# Mutations in a minibinder for a pyridoxamine 5'-phosphate oxidase family protein

The target is a pyridoxamine 5'-phosphate oxidase family protein from Actinomycetota.

Target sequence: MTVQTWLVDLSGDECARLLEAAVVGRLGVVIQGRPEIFPVSHVYDAESGSVAFPTGGHTKIHAALEWPWVAYEIDGLDESAETAWSVQVVGRAEEITDLELIERLSRLRAERVRWISGESVRWLRIVAVKVSGRRIQAVSPE

Starting binder sequence: SRDALFRLLAIIHFEDFQDFYDEAGGGDKEVVYAAKRASYEAALRSYGADDDRVERYLEVLDDLYNQ

Computed backbone of the complex, before any changes:
């Protein structure tokens, strides 16, 4: 019996809800022609619709600002429903320098991620060009 | 099964690569693919895939990329 699949685009609202609910994702960057993946704990700023995260002073991740195209991705599996999903934000990374914004984002992060030290001093955000989500499900033919 | 889900996730990550490549201004296709390939590997490991499964499903992703 052949397993068939359904690939469904998620709505923008569903993508936003998933981004808001998640706290950790994978940031894909290109640094000096080399791909790098950074697990980050992000904050979804509902006011701007932006994904933002502290860098922890890691100078390597800030090198991505030279070619700032990034892909930020969250995903999930549901074994009982035999579904997989992901949301990807493609855009340009930029450093946040607005201190009032940094204070607000830091407060939101403290409420969601309590295990991370508060020593970070720099923040990046992704100015989204495309936000897309997909869900795929295996369906047995009947 | 978890293997079926890993295969489905490969399809999604291939679509994610295409979106990233299409939107990344002037990006090298091989470099952009390598980034998404690394992201897929990290996802597999986060779900507990061992080295054999990681290798197997990276090959699935590579097959999609090379078609």
């Amino acid at each position: 019996m052949t397993v068939q699949t359904w690939l469904v685009d998620l709505s923008g609202d569903e993508c936003a809800r998933l981004l808001e609910a998640a706290v950790v994702g994978r940031l894909g960057v290109v640094i000096q022609g080399r791909p790098e993946i950074f697990p980050v704990s992000h904050v979804y700023d509902a006011e701007s619709g932006s994904v933002a995260f502290p860098t922890g002073g890691h100078t390597k991740i800030h090198a991505a600002l030279e070619w700032p195209w990034v892909a930020y991705e969250i995903d999930g599996l549901d074994e009982s429903a035999e579904t997989a999903w992901s949301v990807q934000v493609v855009g340009r990374a930029e450093e946040i320098t607005d201190l009032e914004l940094i204070e607000r984002l830091s407060r939101l992060r403290a409420e969601r991620v309590r295990w991370i030290s508060g020593e970070s001093v720099r923040w990046l955000r992704i100015v989204a060009v495309k936000v897309s989500g997909r869900r795929i499900q295996a369906v047995s033919p009947e | 099964s978890r293997d079926a889900l890993f295969r489905l996730l490969a399809i999604i990550h291939f679509e994610d690569f295409q979106d990233f490549y299409d939107e990344a201004g002037g990006g090298d296709k091989e470099v952009v693919y390598a980034a998404k390939r690394a992201s897929y590997e990290a996802a597999l490991r986060s779900y507990g895939a061992d080295d054999d499964r990681v290798e197997r499903y990276l090959e699935v992703l590579d097959d999609l990329y090379n078609q």

All structures, and all gains, losses and neutral effects reported here, are computational estimates rather than measurements.

## Trial 1: E15L/A42S

In the binder's first helix, E15 forms a salt bridge with target R134; in the second, A42 grazes target R26. E15L/A42S would seem to leave predicted affinity much higher, and the variant becomes the parent sequence for subsequent mutations. L15 still packs against R134, and S42 remains marginal. Leucine may suit the arginine's aliphatic stem, although neither mutation is tested alone.

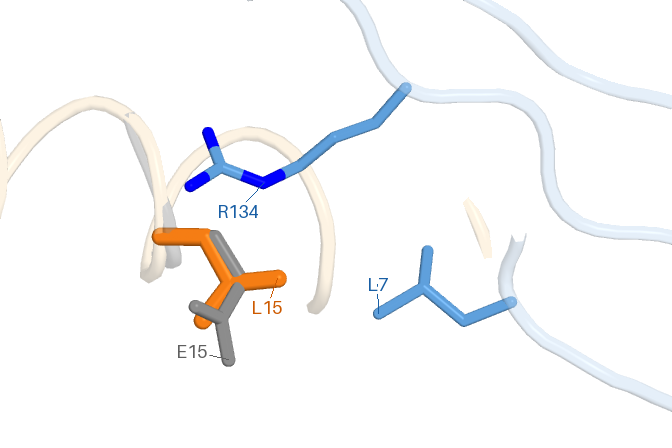
E15L beside target L7 and R134, with the old side chain gray, the new one orange and target residues blue. Each close-up shows one of several predicted models, with close polar atoms joined by dashes; the description keeps to bonds found in a majority of the models.

## Trial 2: I12Y/A38I

Binder I12 rests against target A84, W85 and I136, and second-helix A38 against target I37. Modeling suggests a large loss of affinity, so the parent sequence stays. No reliable bound arrangement emerges; either larger side chain could crowd a close-fitting surface.

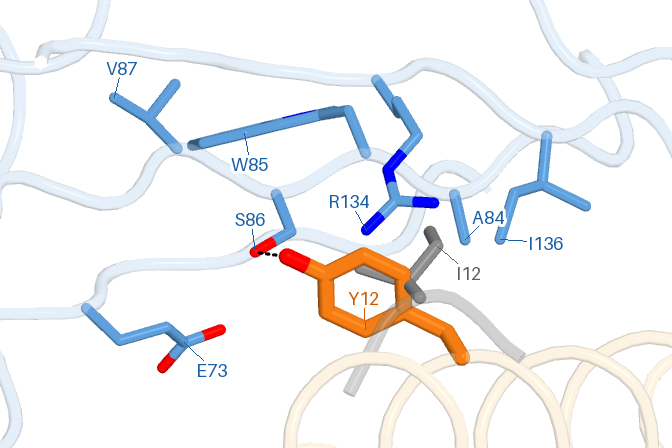
I12Y near target A84, W85 and I136.

## Trial 3: F20L/E23R

Late in the first helix, F20 covers target W69, V70, A71 and V90, while E23 touches target V90, V129 and K130. Once mutated, the binder is expected to grip more loosely than the parent sequence. L20 loses W69 and V70, and R23 puts a positive charge near K130. Reduced hydrophobic coverage and repulsion may both contribute.

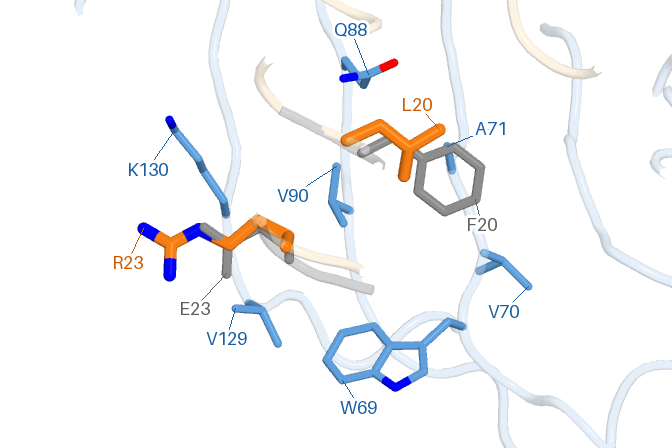
F20L and E23R with target W69, V70, A71, V90 and K130.

## Trial 4: L15E/A24V

Binder L15 leans on target R134, and A24, in the loop after the first helix, on target W67 and W69. The variant looks like a worse binder in the model and is dropped. V24 keeps both tryptophans, and E15 restores its salt bridge. That ion pair may be worth less than leucine's packing, though valine could also be responsible.

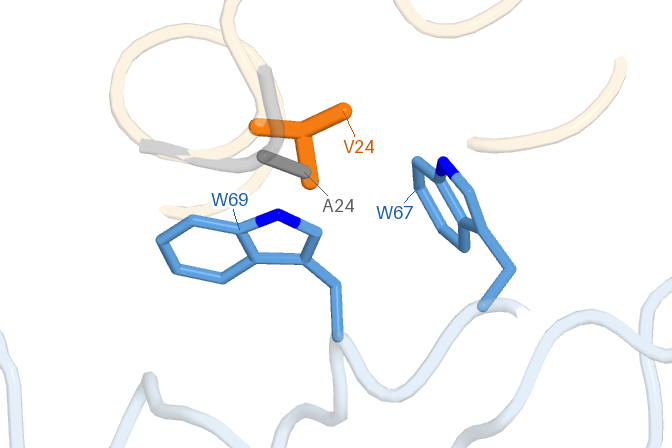
A24V beside target W67 and W69.

## Trial 5: L9M/L15F/A43S

First-helix L9 and L15 contact target L77 and R134, respectively; second-helix A43 only brushes target R26 and D75. Set against the parent sequence, the variant's computed binding is far inferior. Its placement is uncertain, so contacts cannot explain the loss. Flexible methionine or bulky phenylalanine might fit poorly in place of leucine.

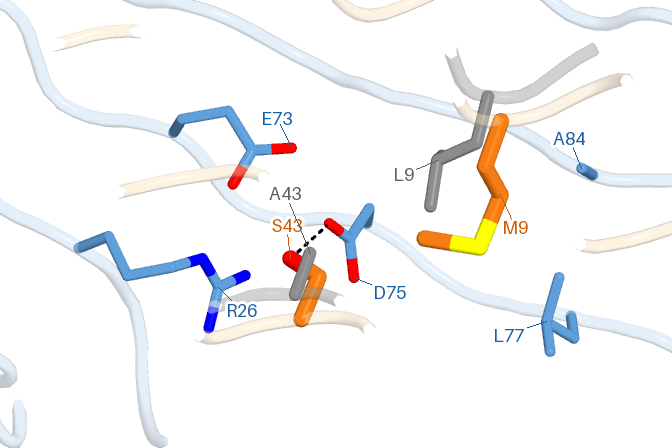
L9M and A43S near target R26, D75 and L77.

## Trial 6: F6V/A43D

First-helix F6 lies against target L77, and A43 sits at the edge of target R26 and D75. The predicted effect of F6V/A43D is strongly unfavorable, and the parent sequence stands. No dependable complex is obtained. Valine may fall short of L77, and aspartate could repel D75.

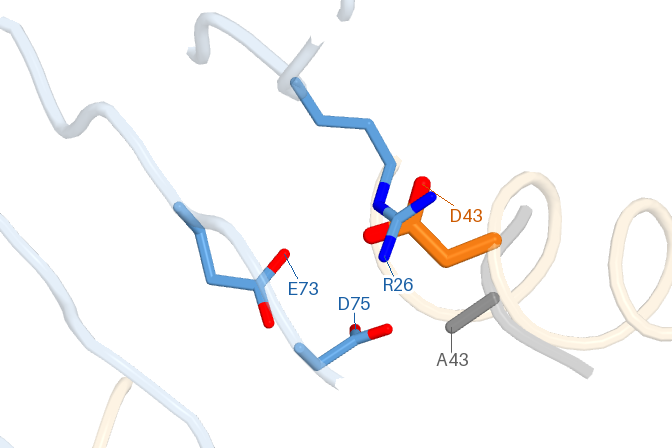
A43D superimposed on the parent's pose, with target R26, E73 and D75.

## Trial 7: H13Y/A35F

First-helix H13 lightly touches target E73 and D75, and second-helix A35 meets target P35. The pair would seem to lower predicted affinity and is not kept. Y13 hydrogen-bonds to target R26, E73 and D75, and F35 extends to target G28, I37 and A71, while binder D19 stops packing against target K130. The added contacts do not explain the decline.

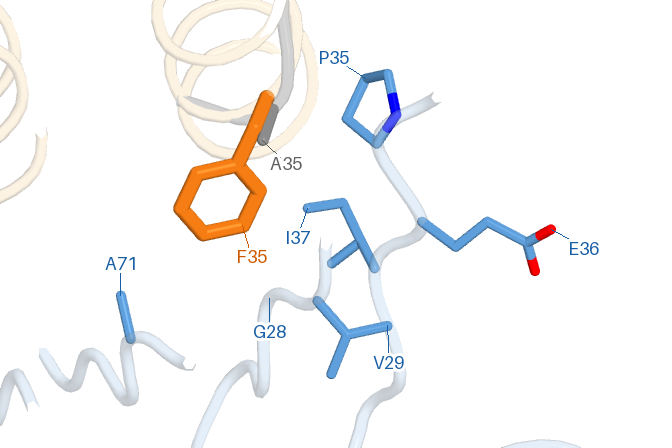
A35F among target G28, P35, I37 and A71.

## Trial 8: D16E/E23D

First-helix D16 hydrogen-bonds to target S86 and, through a backbone contact, Q88; it also pairs with target R134 and lies near the like-charged E73. Binder E23 touches target V90, V129 and K130. Modeling suggests that the binder loses much affinity, leaving the parent sequence in place. E16 lacks the R134 salt bridge, while D23 gains one with K130 but loses both valines. Side-chain length appears to matter even when charge is conserved.

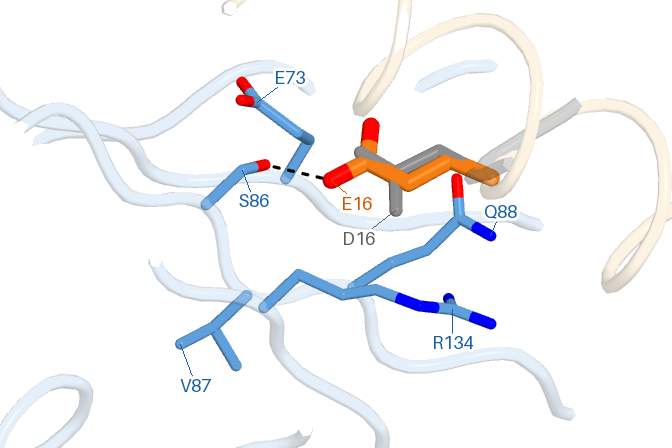
D16E with target E73, S86, Q88 and R134.

## Trial 9: V31H/A43N

In the second helix, V31 packs against target V30, and A43 skims target R26 and D75. With both mutations, the binder is expected to grip far more loosely than the parent sequence. H31 hydrogen-bonds to the target G33 backbone and N43 to target R26, E73 and D75, but binder L9 leaves target L77. The new bonds may not repay the desolvation and lost packing.

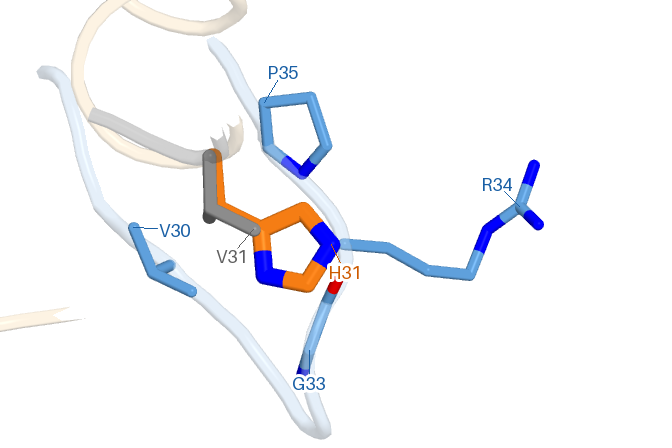
V31H near target V30 and G33.

## Trial 10: D16Y/S39D

Binder D16 links target S86, Q88 and R134, while second-helix S39 makes glancing contact with target R26, I37 and E73. The variant looks like a much worse binder computationally and is discarded. The model cannot place it reliably. Tyrosine may be too large for the polar site, and D39 could repel E73.

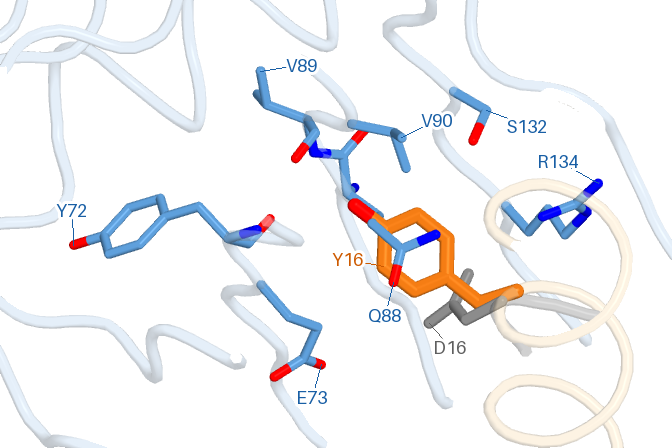
D16Y superimposed on the parent's pose, with target E73, Q88 and R134.

## Trial 11: L15Y/G25F

Binder L15 packs against target R134, and loop residue G25 scarcely reaches target W67 and W69. Compared with the parent sequence, predicted binding is far inferior. Y15 only grazes R134, F25 lies against target V30, R34 and P35, and binder D19 loses its salt bridge to target K130. The rings may shift the binder from its preferred seat.

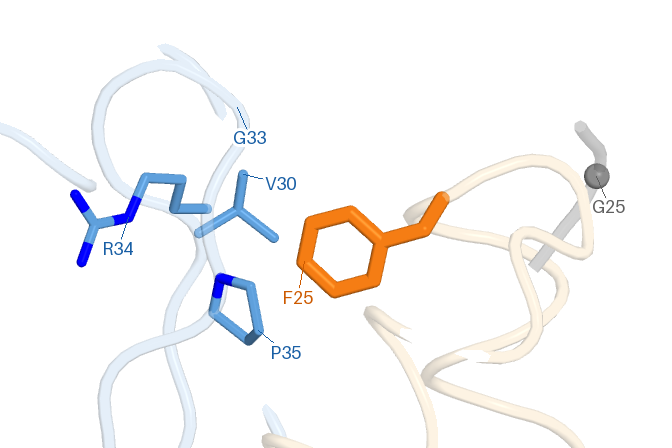
G25F beside target V30, R34 and P35, with the old binder superimposed on the new pose.

## Trial 12: L9A/D16E

Binder L9 contacts target L77, and D16 engages target S86, Q88 and R134. L9A/D16E is computed to be strongly unfavorable and is not retained. No trustworthy pose results. Alanine probably removes hydrophobic packing, and the repeated loss with E16 hints that glutamate is too long here.

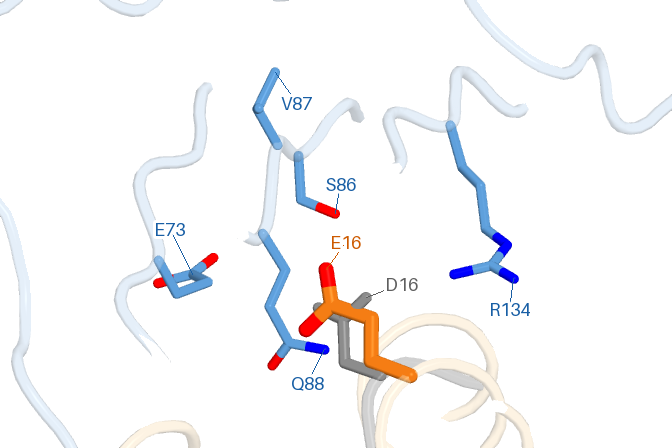
D16E superimposed on the parent's pose, with target S86, Q88 and R134.

## Trial 13: G25P/A43S

Binder G25 lies at the fringe of target W67 and W69, and A43 at that of target R26 and D75. These mutations would seem to raise predicted affinity, giving a new parent sequence. P25 packs against W69 and makes a backbone hydrogen bond with W67; S43 and binder H13 now hydrogen-bond to D75. Proline may stiffen the loop while serine adds a compact donor, which suggests that trial 5 suffered from its other mutations.

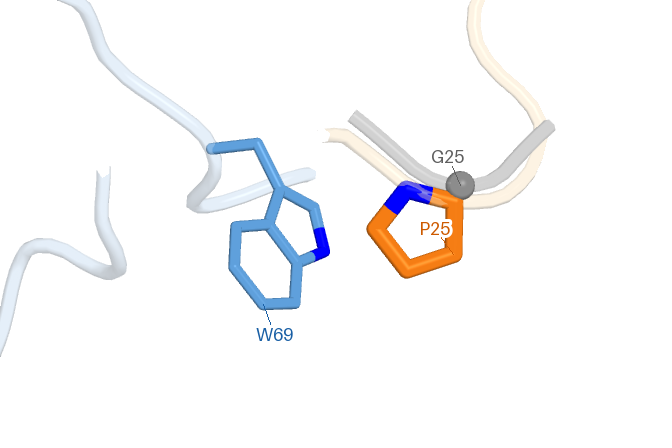
G25P beside target W69.

## Trial 14: A24L/A34V

Loop residue A24 touches target W67 and W69, and second-helix A34 touches target P35. Modeling suggests that affinity is roughly retained, and the parent sequence is unchanged. Both larger residues keep the same partners, while binder P25 loses its hydrogen bond to W67. The added bulk apparently brings no net benefit.

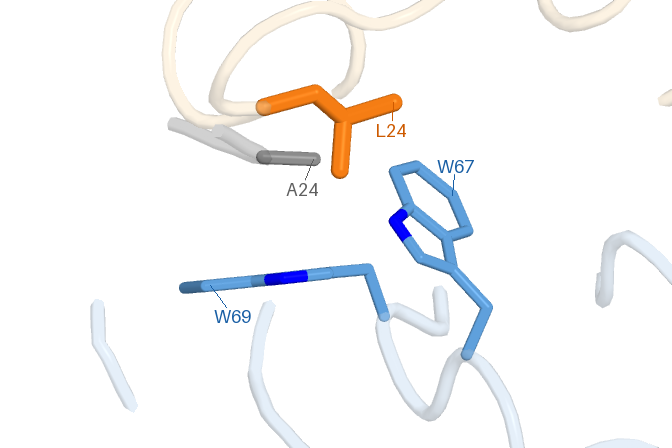
A24L against target W67 and W69.

## Trial 15: L15E/P25G

Binder L15 now contacts target L7 as well as R134, and P25 engages target W67 and W69. Once both are reverted, the binder is expected to grip far more loosely than the parent sequence. E15 loses L7 and forms no salt bridge, G25 has no lasting contact, and binder A24 leaves W67. Nonpolar packing at one or both sites probably matters.

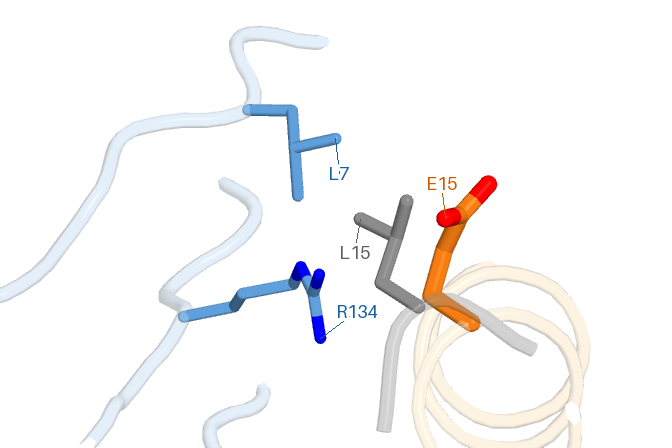
L15E with target L7 and R134.

## Trial 16: L8R/E23N/A35V

First-helix L8 rests on target I136 and A138, E23 on target K130, and A35 on target P35. The variant looks like a better binder in the model and becomes the parent sequence. R8 keeps I136 and hydrogen-bonds to the target E82 backbone, N23 keeps K130, and V35 adds target G28, although binder D19 loses its K130 salt bridge. Arginine's combination of packing stem and polar tip may help, as may valine's modest bulk, but their shares are unresolved.

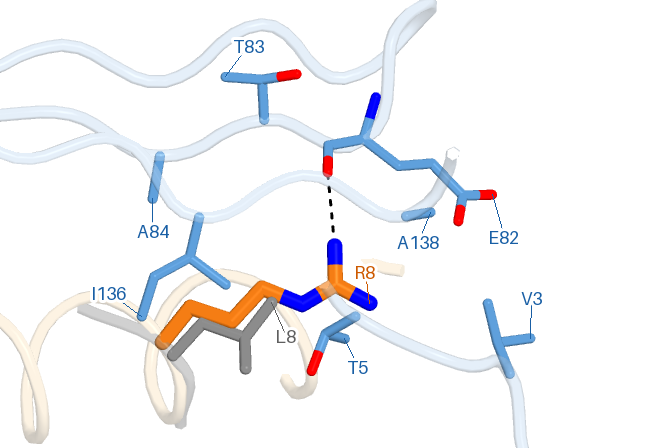
L8R near target E82, I136 and A138.

## Trial 17: L5F/P25N/V31T

First-helix L5 contacts target L77, E79, E82 and T83; P25 engages target W67 and W69, and V31 target V30. Computed binding is essentially indistinguishable from that of the parent sequence, which is kept. F5 trades E79 for target A84 and I136, N25 retains only W69, and T31 keeps V30. Wider packing may offset the hydrogen bonds lost at binder positions 8 and 25.

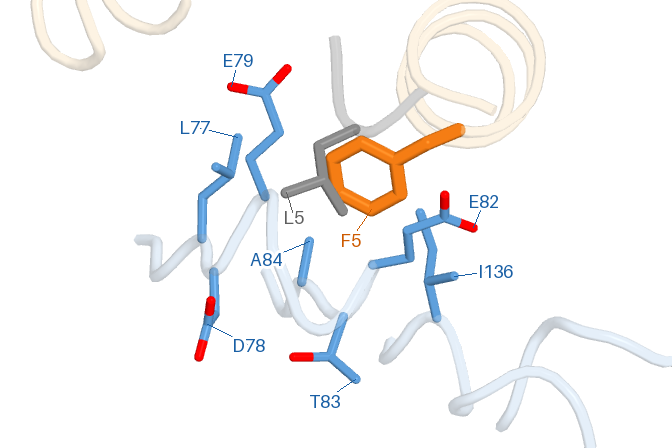
L5F among target L77, E82, T83, A84 and I136.

## Trial 18: D16N/F20Y

Binder D16 bonds to target S86, Q88 and R134 close to E73, while F20 spans target W69, V70, A71 and V90. The pair has no clear predicted effect, so the parent sequence remains. N16 replaces the R134 salt bridge and E73 repulsion with hydrogen bonds to both. Y20 keeps the ring's contacts and bonds to the W69 backbone. Preserving side-chain shape may explain the tolerance.

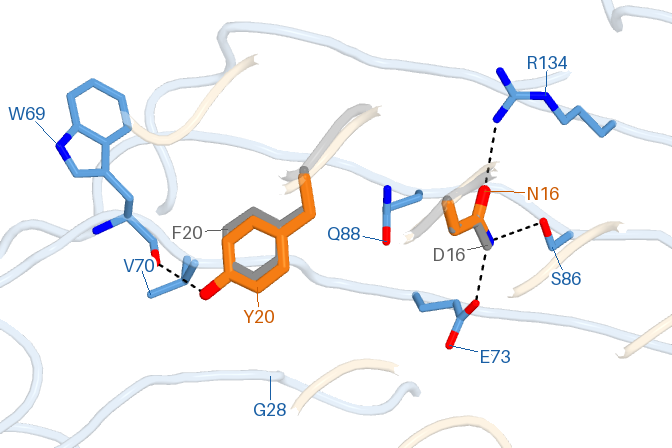
F20Y and D16N with target W69, V70, E73, S86, Q88 and R134.

## Trial 19: L9E/F20L/S43N

Binder L9 packs against target D75 and L77, F20 covers the patch from target W69 to V90, and S43 hydrogen-bonds to D75. These mutations would seem to leave predicted affinity much lower and are dropped. E9 abandons both partners, L20 again loses target W69 and V70, and N43 keeps D75. Lost packing and an added charge near an acidic surface are plausible causes.

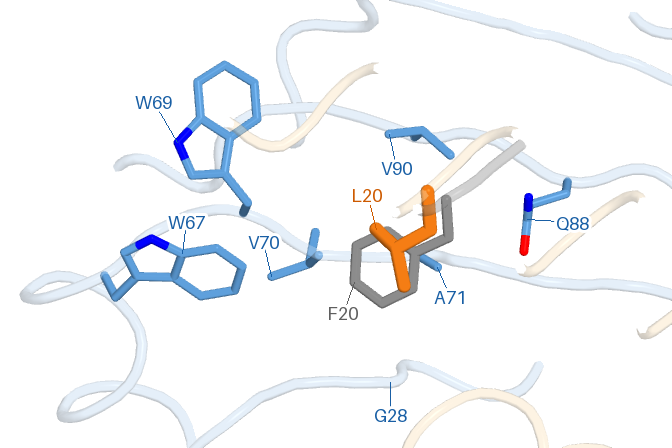
F20L near target W69, V70, A71 and V90.

## Best design and target preferences

The trial 16 variant is the best overall. It carries L8R/E15L/E23N/G25P/A35V/A42S/A43S and is predicted to bind far better than the starting binder.

Final binder sequence: SRDALFRRLAIIHFLDFQDFYDNAPGGDKEVVYAVKRASYESSLRSYGADDDRVERYLEVLDDLYNQ

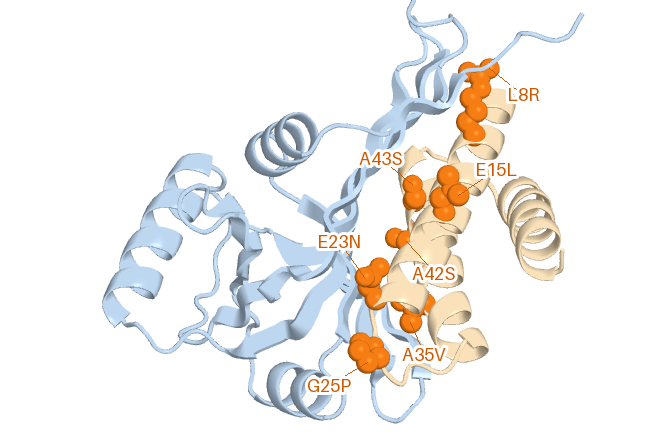
The final complex, with the target pale blue, the binder pale orange and side chains that differ from the start as orange spheres.

Because mutations were tested in groups, preferences at single positions are inferences. The predictions favor a first helix with hydrophobic side chains at binder positions 5, 6 and 9 against target L77, isoleucine at 12 against target W85 and I136, and leucine at 15 against target L7 and R134. Position 16 suits a short polar residue, aspartate or asparagine, bonding to target S86, Q88 and R134. Position 20 suits an aromatic ring over target W69 and V90.

Around this core, the favored design has arginine at 8 reaching the target E82 backbone, asparagine at 23 by target K130, and proline at 25 on target W69. In the second helix, valine at 35 meets target P35, while serine at 43 and the unchanged Y47 hydrogen-bond to target D75.

The predictions argue against aromatic rings at binder positions 12, 15 and 16, glutamate at 15 or 16, replacing L9, shrinking F20, and adding acids near target E73 and D75. Extra hydrogen bonds and bulk do not reliably improve modeled binding, particularly when existing packing is lost.